# Reading a nanobody interface on glycine cleavage protein H

Our target is glycine cleavage system protein H from an unclassified Desulfovibrio, a small carrier protein that shuttles reaction intermediates on a lipoyl arm. The site we are looking at is a patch of short strands and loops, where charged and hydrophobic side chains lie close together.

Here is the target sequence: MSLIPEDLRYSKDHMWVRMKDGEAVIGVTDYAQAQMDGITYMRIPSAGSHLAVGEVCGMVESSKPTKDLICPVKGEVAEANVALDSTPELCNKDPYGKGWILRIKTVEAPKDLMDAAAYADFCKTASK

And here is our starting binder, a nanobody of 112 residues: EVQLVESGGGLVQAGGSLRLSCVASGITGGLKWMAWYRQPPGNERDWVATILDDRTYYADSVKGRFTVSRDNAKNTLYLQMNSLEPEDTATYYCWDKDRGIWGQGTLVTVSS

Computed backbone of the complex, before any changes:
């Protein structure tokens, strides 16, 4: 049973979104990080980059095949988590906290995101 | 200093084709994570296509009509645009996501 915080929104591509004051912080869910055991490298875009919903916003290397991260919001990257350059396993250890990936300035609320209950159901159905 | 310069824009009739180029100068380490964006008149920039290493990705609105590619020997990114529609009218920009730089843009106008 993966951890799914109630105060976040979730995408079908297993990204979480924390919205506050016209900004979105995004990262991988606890469900997703469990599939990426032992993350060794994160490729993420520079601050100032524009991102669209559905655009690749990162790439994860681990002991498993490389996984693309799919951006759940539209906006401009205000900050990338530089700790992931030296300590990418923070995404495994603390996916909703220190494992955050990008902070994005957005002018519109993202659409088609799930609440925690819907995401929990999604994960149960997908695993079957 | 790294610079990106787009070219190949112009006026074309609907159904036509154009090939855009984005030439990088001052590059070391290659063009590994590059994207094309477009800004229709009076609108925000929209994502068109991305190359990340050996993978390519497309917005749904252009999938099957546009192809992004790259020539490492020439430090050049390309966008082949086929079956153009008036809705493709925009200024097209290349973006280097690793280095955080934009090109100056090239205008594409598709007339009916």
């Amino acid at each position: 049973m993966s951890l799914i915080p109630e105060d976040l929104r979730y995408s079908k591509d297993h990204m979480w979104v924390r919205m506050k004051d016209g900004e979105a912080v995004i990262g991988v869910t606890d469900y997703a990080q469990a599939q990426m055991d032992g993350i060794t490298y994160m490729r993420i875009p520079s601050a100032g980059s524009h991102l669209a919903v559905g655009e690749v916003c990162g790439m994860v290397e681990s002991s498993k095949p490389t996984k693309d991260l799919i951006c759940p919001v539209k906006g401009e990257v205000a900050e990338a988590n530089v700790a992931l350059d030296s300590t990418p396993e923070l995404c495994n250890k603390d996916p909703y906290g220190k494992g955050w990936i990008l902070r994005i300035k957005t002018v519109e609320a993202p659409k088609d995101l799930m609440d925690a209950a819907a995401y929990a159901d999604f994960c149960k159905t997908a695993s079957k | 200093e790294v610079q990106l310069v787009e070219s190949g824009g112009g006026l074309v009739q609907a159904g036509g084709s154009l090939r855009l180029s984005c030439v990088a100068s001052g590059i070391t380490g290659g063009l590994k994570w590059m994207a094309w964006y477009r800004q229709p008149p009076g609108n925000e920039r929209d994502w068109v296509a991305t190359i990340l290493d050996d993978r390519t990705y497309y917005a749904d609105s252009v999938k099957g009509r546009f192809t992004v590619s790259r020539d490492n020997a020439k430090n050049t990114l390309y966008l082949q645009m086929n079956s153009l529609e008036p809705e493709d009218t925009a200024t097209y920009y290349c973006w280097d996501k690793d280095r955080g730089i934009w090109g100056q843009g090239t205008l594409v106008t598709v007339s009916s």

Numbering is sequential along each chain, with no antibody scheme applied. However believable they look, all the structures and binding effects here are computed, and none is measured.

At the start, the nanobody's CDR1 rests against target R43 through P45, its CDR2 reaches target R43, V56 and D68, and its CDR3 runs along target S46 through H50. Framework residues also meet target H50, E55 and K74. We compare each variant with the best design so far, which we call the reference. Edits are always on the binder.

## Around the target's R43

We begin with D53S in CDR2, which is predicted to leave binding about the same. The aspartate forms a salt bridge with target R43, while the serine makes no lasting contact, and binder K32 now lies against that arginine. The salt bridge seems to be worth little, perhaps because exposed charges are already well served by water. We keep the starting design.

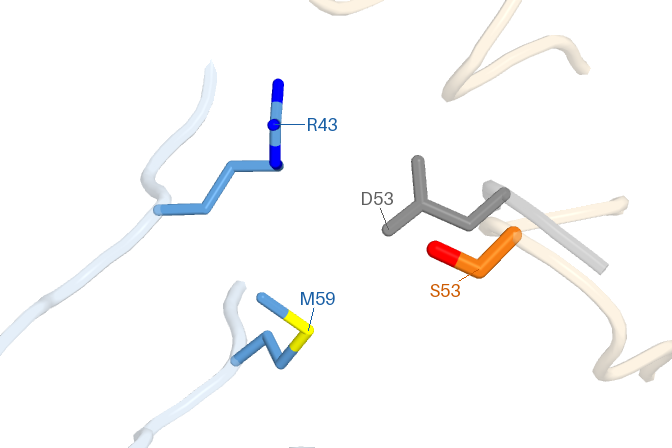
D53S is shown near target R43 and M59, with the old side chain in gray, the new one in orange and target residues in blue, as in all the close-ups. These views use one predicted model apiece and draw its polar contacts as dashes; the text follows the consensus of the predictions, so the two can differ.

The next variant combines Y57F in CDR2 with K97S in CDR3, and is predicted to bind more weakly. Phenylalanine still covers target V56 but, lacking the hydroxyl, loses the hydrogen bond and packing with D68. Serine keeps the main-chain hydrogen bonds to target S46, yet gives up the lysine's salt bridge with E55, its hydrogen bond to the H50 backbone and its contact with P45. Either edit could be responsible, and neither is kept.

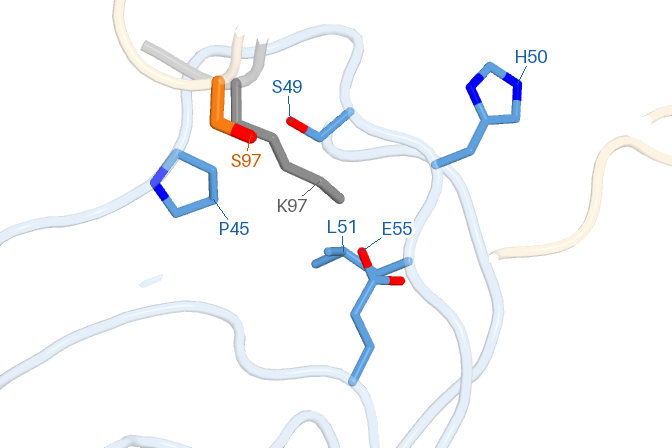
K97S is shown with target P45, S49, H50, L51 and E55.

Now take D53F, which is predicted to improve binding. In place of the salt bridge, an aromatic ring lies against target R43 and M59, and binder W33 gains contact with target V56. Both arginine and methionine offer good surfaces for a ring. Since serine here makes little difference, the gain probably comes from the added packing more than from removing the charge. This becomes our reference.

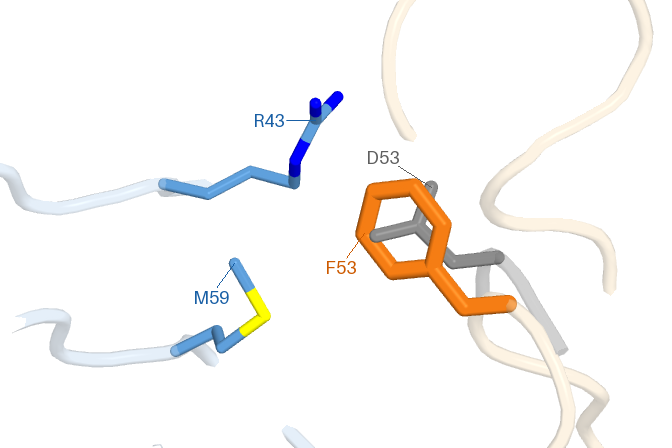
D53F is shown with target R43 and M59.

D98F makes the same substitution in CDR3, and it is predicted to be severely damaging. The ring does reach target R43, but the aspartate's salt bridge to it is gone, as is the main-chain hydrogen bond to target S46. Binder W33 and F53 also lose their packing on R43, and a salt bridge gained between binder D46 and target K74 does not compensate. A plausible reading is that D98 holds the arginine where the rings can use it. We keep D98.

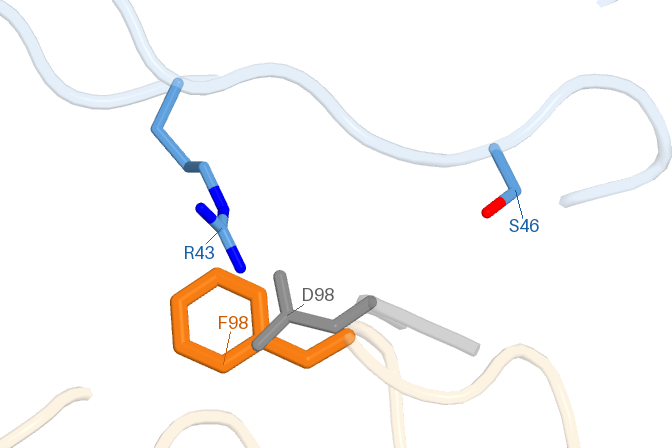
D98F is shown with target R43 and S46.

With K32N in CDR1, predicted binding is essentially unchanged. The lysine puts a positive charge near target R43, whereas the neutral asparagine only grazes it. Any repulsion is apparently too mild to matter, and the reference stays.

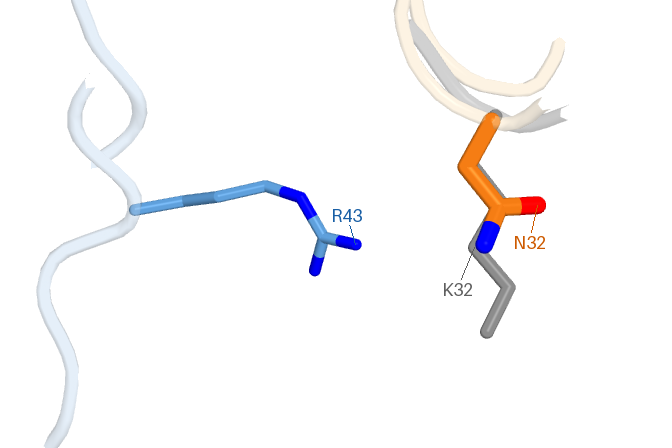
K32N is shown beside target R43.

## The surface around the target's V56, M59 and D68

Y57L scores below the reference. Leucine maintains contact with target V56 but loses the tyrosine's packing and hydrogen bond with D68. Nearby, binder R55 stops packing against D68, and binder W47 loses contact with target A52 and G54, although binder K97 gains a main-chain hydrogen bond to target S49. Hydrophobic contact with V56 seems insufficient, so the tyrosine remains.

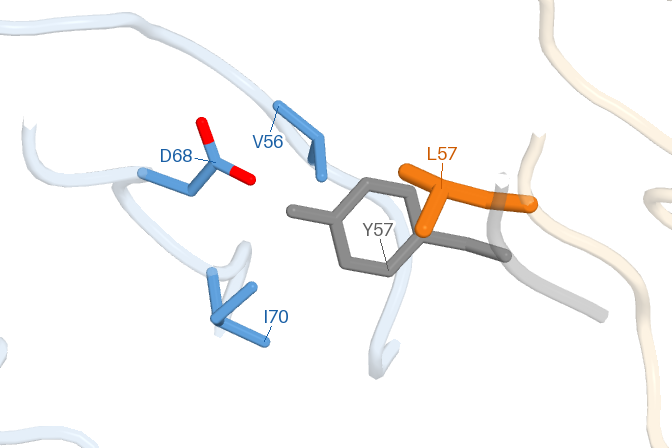
Y57L is shown with target V56, D68 and I70.

L52W, also in CDR2, is predicted to bind far worse. The leucine only brushes target R43, V56, M59 and D68, which might suggest room to fill. With tryptophan, however, the complex cannot be modelled reliably, so we have no new contacts to read. The indole may simply be too large, and we drop the edit.

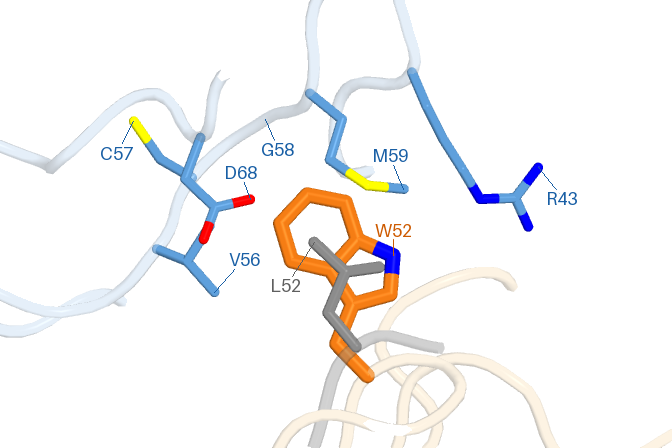
L52W is shown with target R43, V56, C57, G58, M59 and D68.

Pairing T28K in CDR1 with L52I gives a variant predicted to bind more tightly. Position 28 has no persistent contact with the target as either threonine or lysine. Isoleucine, about the size of leucine but branched closer to the backbone, now sits against target M59. That is the visible change at the interface, though we cannot divide the credit between the edits. Both enter the reference.

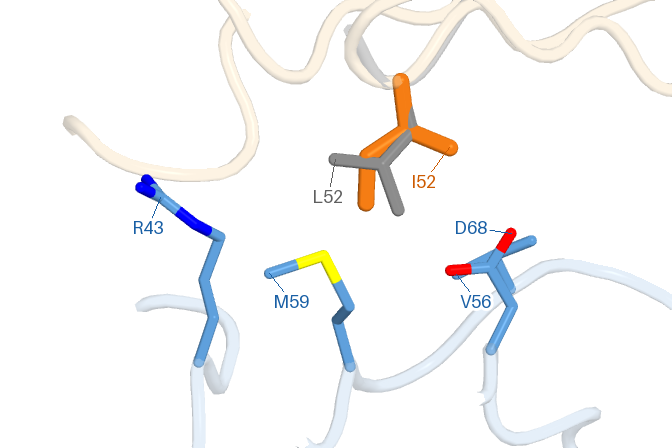
L52I is shown with target R43, V56, M59 and D68.

## The centre, from the target's P45 to E55 and beyond

W33F in CDR1 is predicted to impair binding. Tryptophan spans target R43 through P45 as well as V56 through G58. The smaller ring keeps P45 and the second stretch but no longer reaches R43 or I44. Hydrogen bonds appear from binder T50 to target E55 and from the binder K97 backbone to target S49, yet the breadth of the indole seems to count for more. W33 stays.

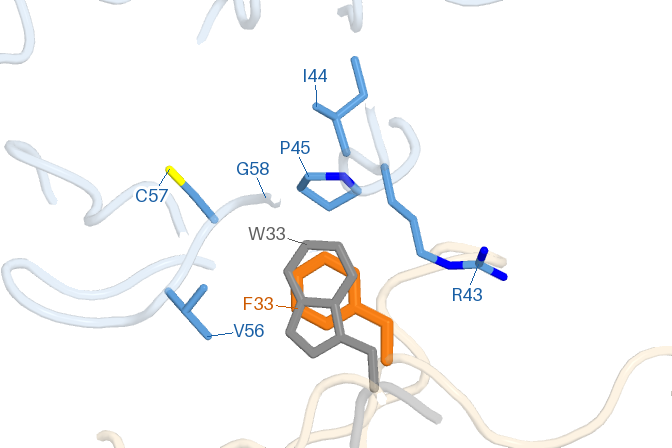
W33F is shown with target R43, I44, P45, V56, C57 and G58.

Next come I52L and K97L together, and the prediction is weaker binding. The restored leucine at 52 still contacts target M59, so that contact is not unique to isoleucine. Leucine at 97 packs against target P45 and keeps main-chain bonding to S46, but it cannot form the salt bridge with E55 or the hydrogen bond to the H50 backbone. Binder Y37 also loses its packing on target E55, and binder W95 trades target H50 for G48. Losing the lysine's amino group is a likely cause, although it is not isolated here. Neither edit is carried forward.

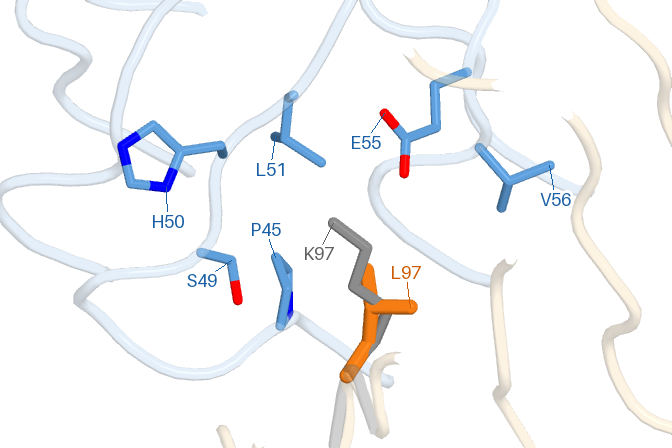
K97L is shown with target P45, S49, H50, L51, E55 and V56.

A35Y in CDR1 with T50N in CDR2 scores far below the reference. The original alanine and threonine each make only glancing contact with target E55, and the variant yields no trustworthy binding geometry. Larger side chains may crowd the glutamate or disturb the nanobody itself, but the contacts cannot tell us. We set both aside.

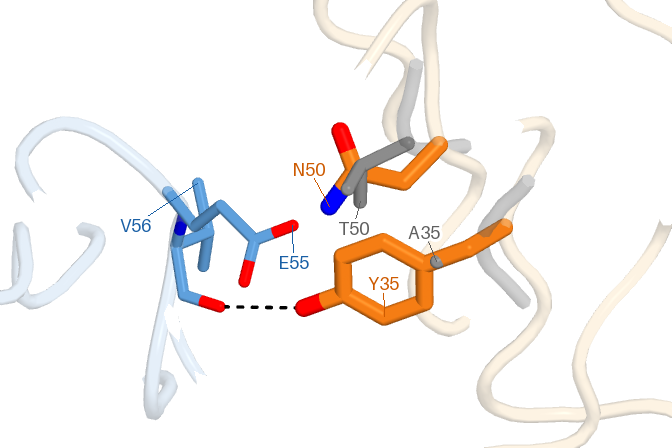
A35Y and T50N are shown with target E55 and V56.

The combination of W33L and F53D is predicted to bind much more weakly. Of the tryptophan's broad footprint, leucine retains only target P45. The aspartate hardly reaches target M59 and does not recover its original salt bridge with R43. Binder K32 and I52 now lean on that arginine, but they appear to be poor substitutes for the rings. This agrees with the earlier single edits at these positions, and both aromatics stay.

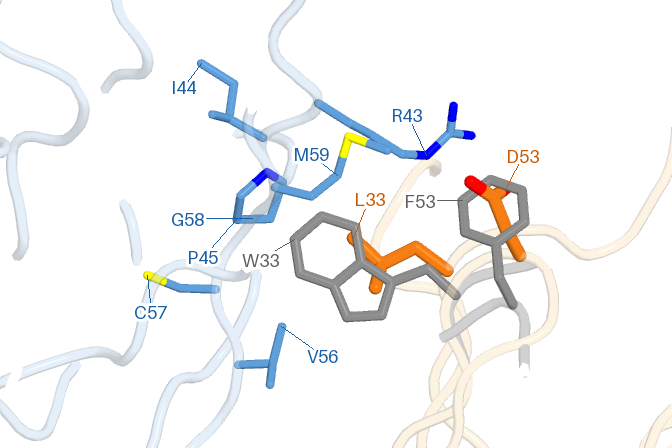
W33L and F53D are shown with target R43, I44, P45, V56, C57, G58 and M59.

## CDR2 and the target's D68

Y57K is predicted to bind worse. We might expect a lysine to pair with target D68, but no such salt bridge forms in the model. It contacts only target I70, whereas tyrosine covers V56, D68 and I70 and hydrogen-bonds to D68. An opposite charge nearby is apparently no replacement for a well-placed ring and hydroxyl. The reference is unchanged.

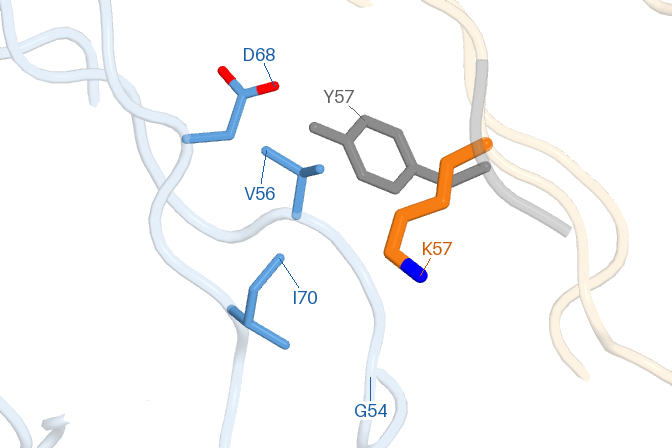
Y57K is shown with target G54, V56, D68 and I70.

For A35I together with I52P, the predicted damage is large. In the reference, the alanine just skims target E55 and the isoleucine rests on target M59. The variant has no dependable modelled complex, which leaves the cause open. Proline could distort CDR2, and extra bulk at 35 could crowd the centre. We keep neither edit.

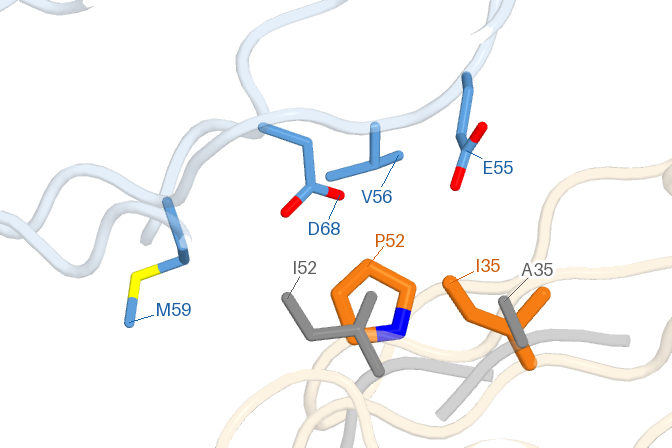
I52P and A35I are shown with target E55, V56, M59 and D68.

## CDR3 along the target's S46 to S49

G100N is predicted to be advantageous. Glycine lightly touches target S46 and S49, and asparagine adds only a similarly faint contact with G48. Elsewhere, contacts actually disappear: binder W33 with target G58, binder W95 with target H50, and the main-chain hydrogen bond between binder K97 and target S46. The contacts do not explain this gain, though an effect on loop shape is possible. N100 joins the reference.

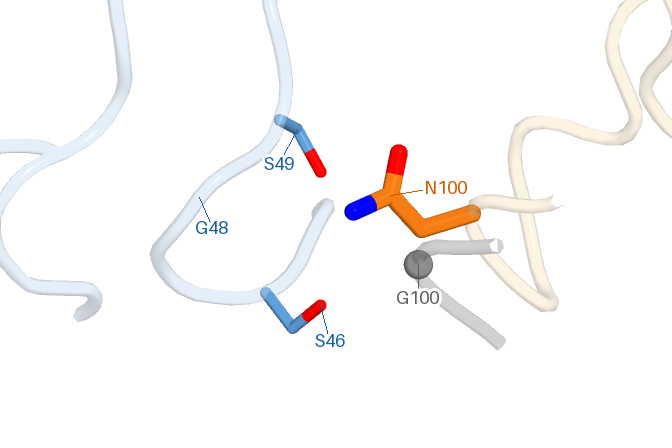
G100N is shown with target S46, G48 and S49.

Changing that position again, N100S scores below the new reference. Serine makes a hydrogen bond to target S49 that asparagine lacks, and binder W95 regains its contact with target H50. Once more the contacts fail to account for the outcome, a reminder that an extra hydrogen bond need not help. We keep the asparagine.

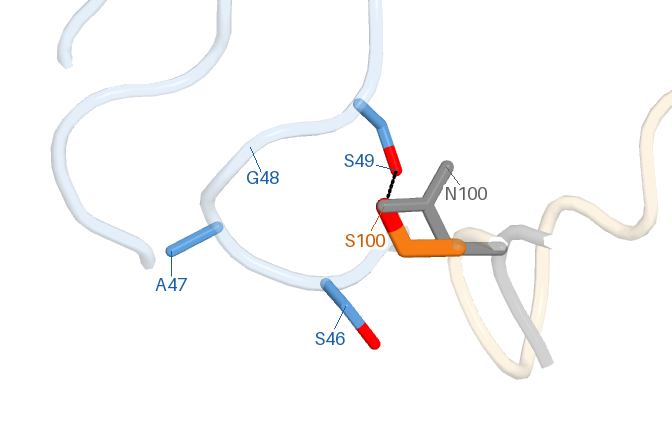
N100S is shown with target S46, A47, G48 and S49.

## The binder's side chains facing the target's D68

R55Q with Y57W, both in CDR2, is predicted to impair binding greatly. Glutamine loses the arginine's salt bridge and packing with target D68, leaving only a faint touch on M59. Tryptophan still hydrogen-bonds to D68 and packs against it and V56, but exchanges target I70 for M59. Binder F53 loses M59, while binder W33 and W47 lose target V56 and A52 respectively. The missing salt bridge and displacement by the larger ring could both contribute, and neither edit is kept.

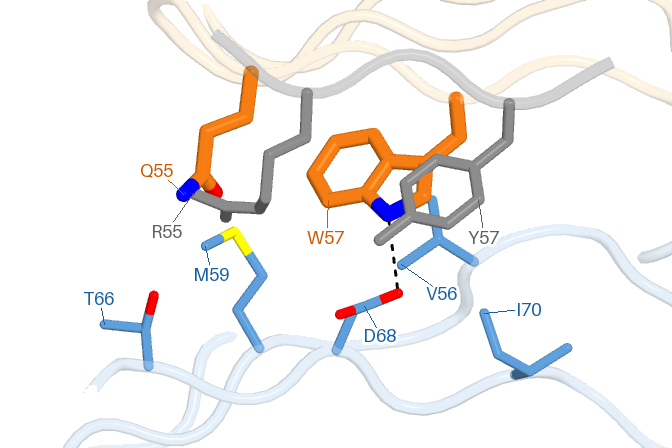
Y57W and R55Q are shown with target V56, M59, T66, D68 and I70.

## What this target wants from a binder

The best design overall carries T28K, L52I, D53F and G100N. It is predicted to bind far better than the starting nanobody, and its interface is modelled with confidence.

Its sequence is: EVQLVESGGGLVQAGGSLRLSCVASGIKGGLKWMAWYRQPPGNERDWVATIIFDRTYYADSVKGRFTVSRDNAKNTLYLQMNSLEPEDTATYYCWDKDRNIWGQGTLVTVSS

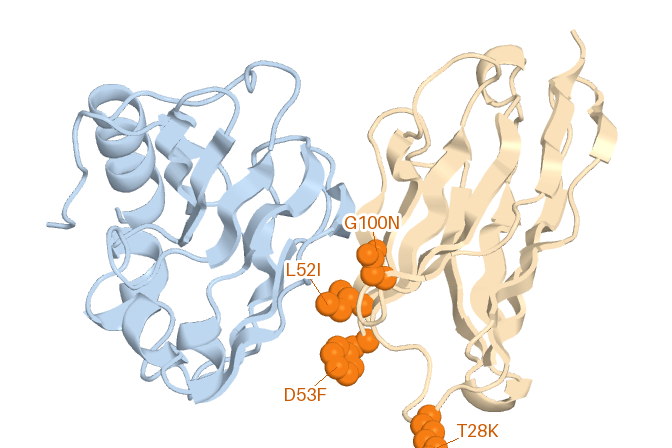
The whole final complex is shown with the target in pale blue, the binder in pale orange and the side chains that differ from the start as orange spheres.

The predictions favor surrounding target R43 with both rings and a charge. That means a broad tryptophan at binder position 33, a phenylalanine at 53 that also reaches target M59, and an aspartate at 98 for the salt bridge. At target D68, they favor tyrosine at binder position 57, which supplies packing and a hydrogen bond together.

The favored design also has R55 paired with target D68, K97 paired with target E55, and a medium-sized hydrophobic residue, isoleucine, at 52, though the evidence for these choices comes from combined edits. Asparagine is preferred at binder position 100 for reasons we cannot see, while position 32 accepts lysine or asparagine. Framework Y37, W47 and E44 complete the modelled interface but remain untested.

The predictions argue against shrinking W33, replacing Y57, putting a ring at 98 or placing tryptophan at 52. More tentatively, they also argue against removing the charges at 55 and 97, introducing proline at 52 and adding bulk at 35. On this surface, a residue that makes little contact does not necessarily have room to grow.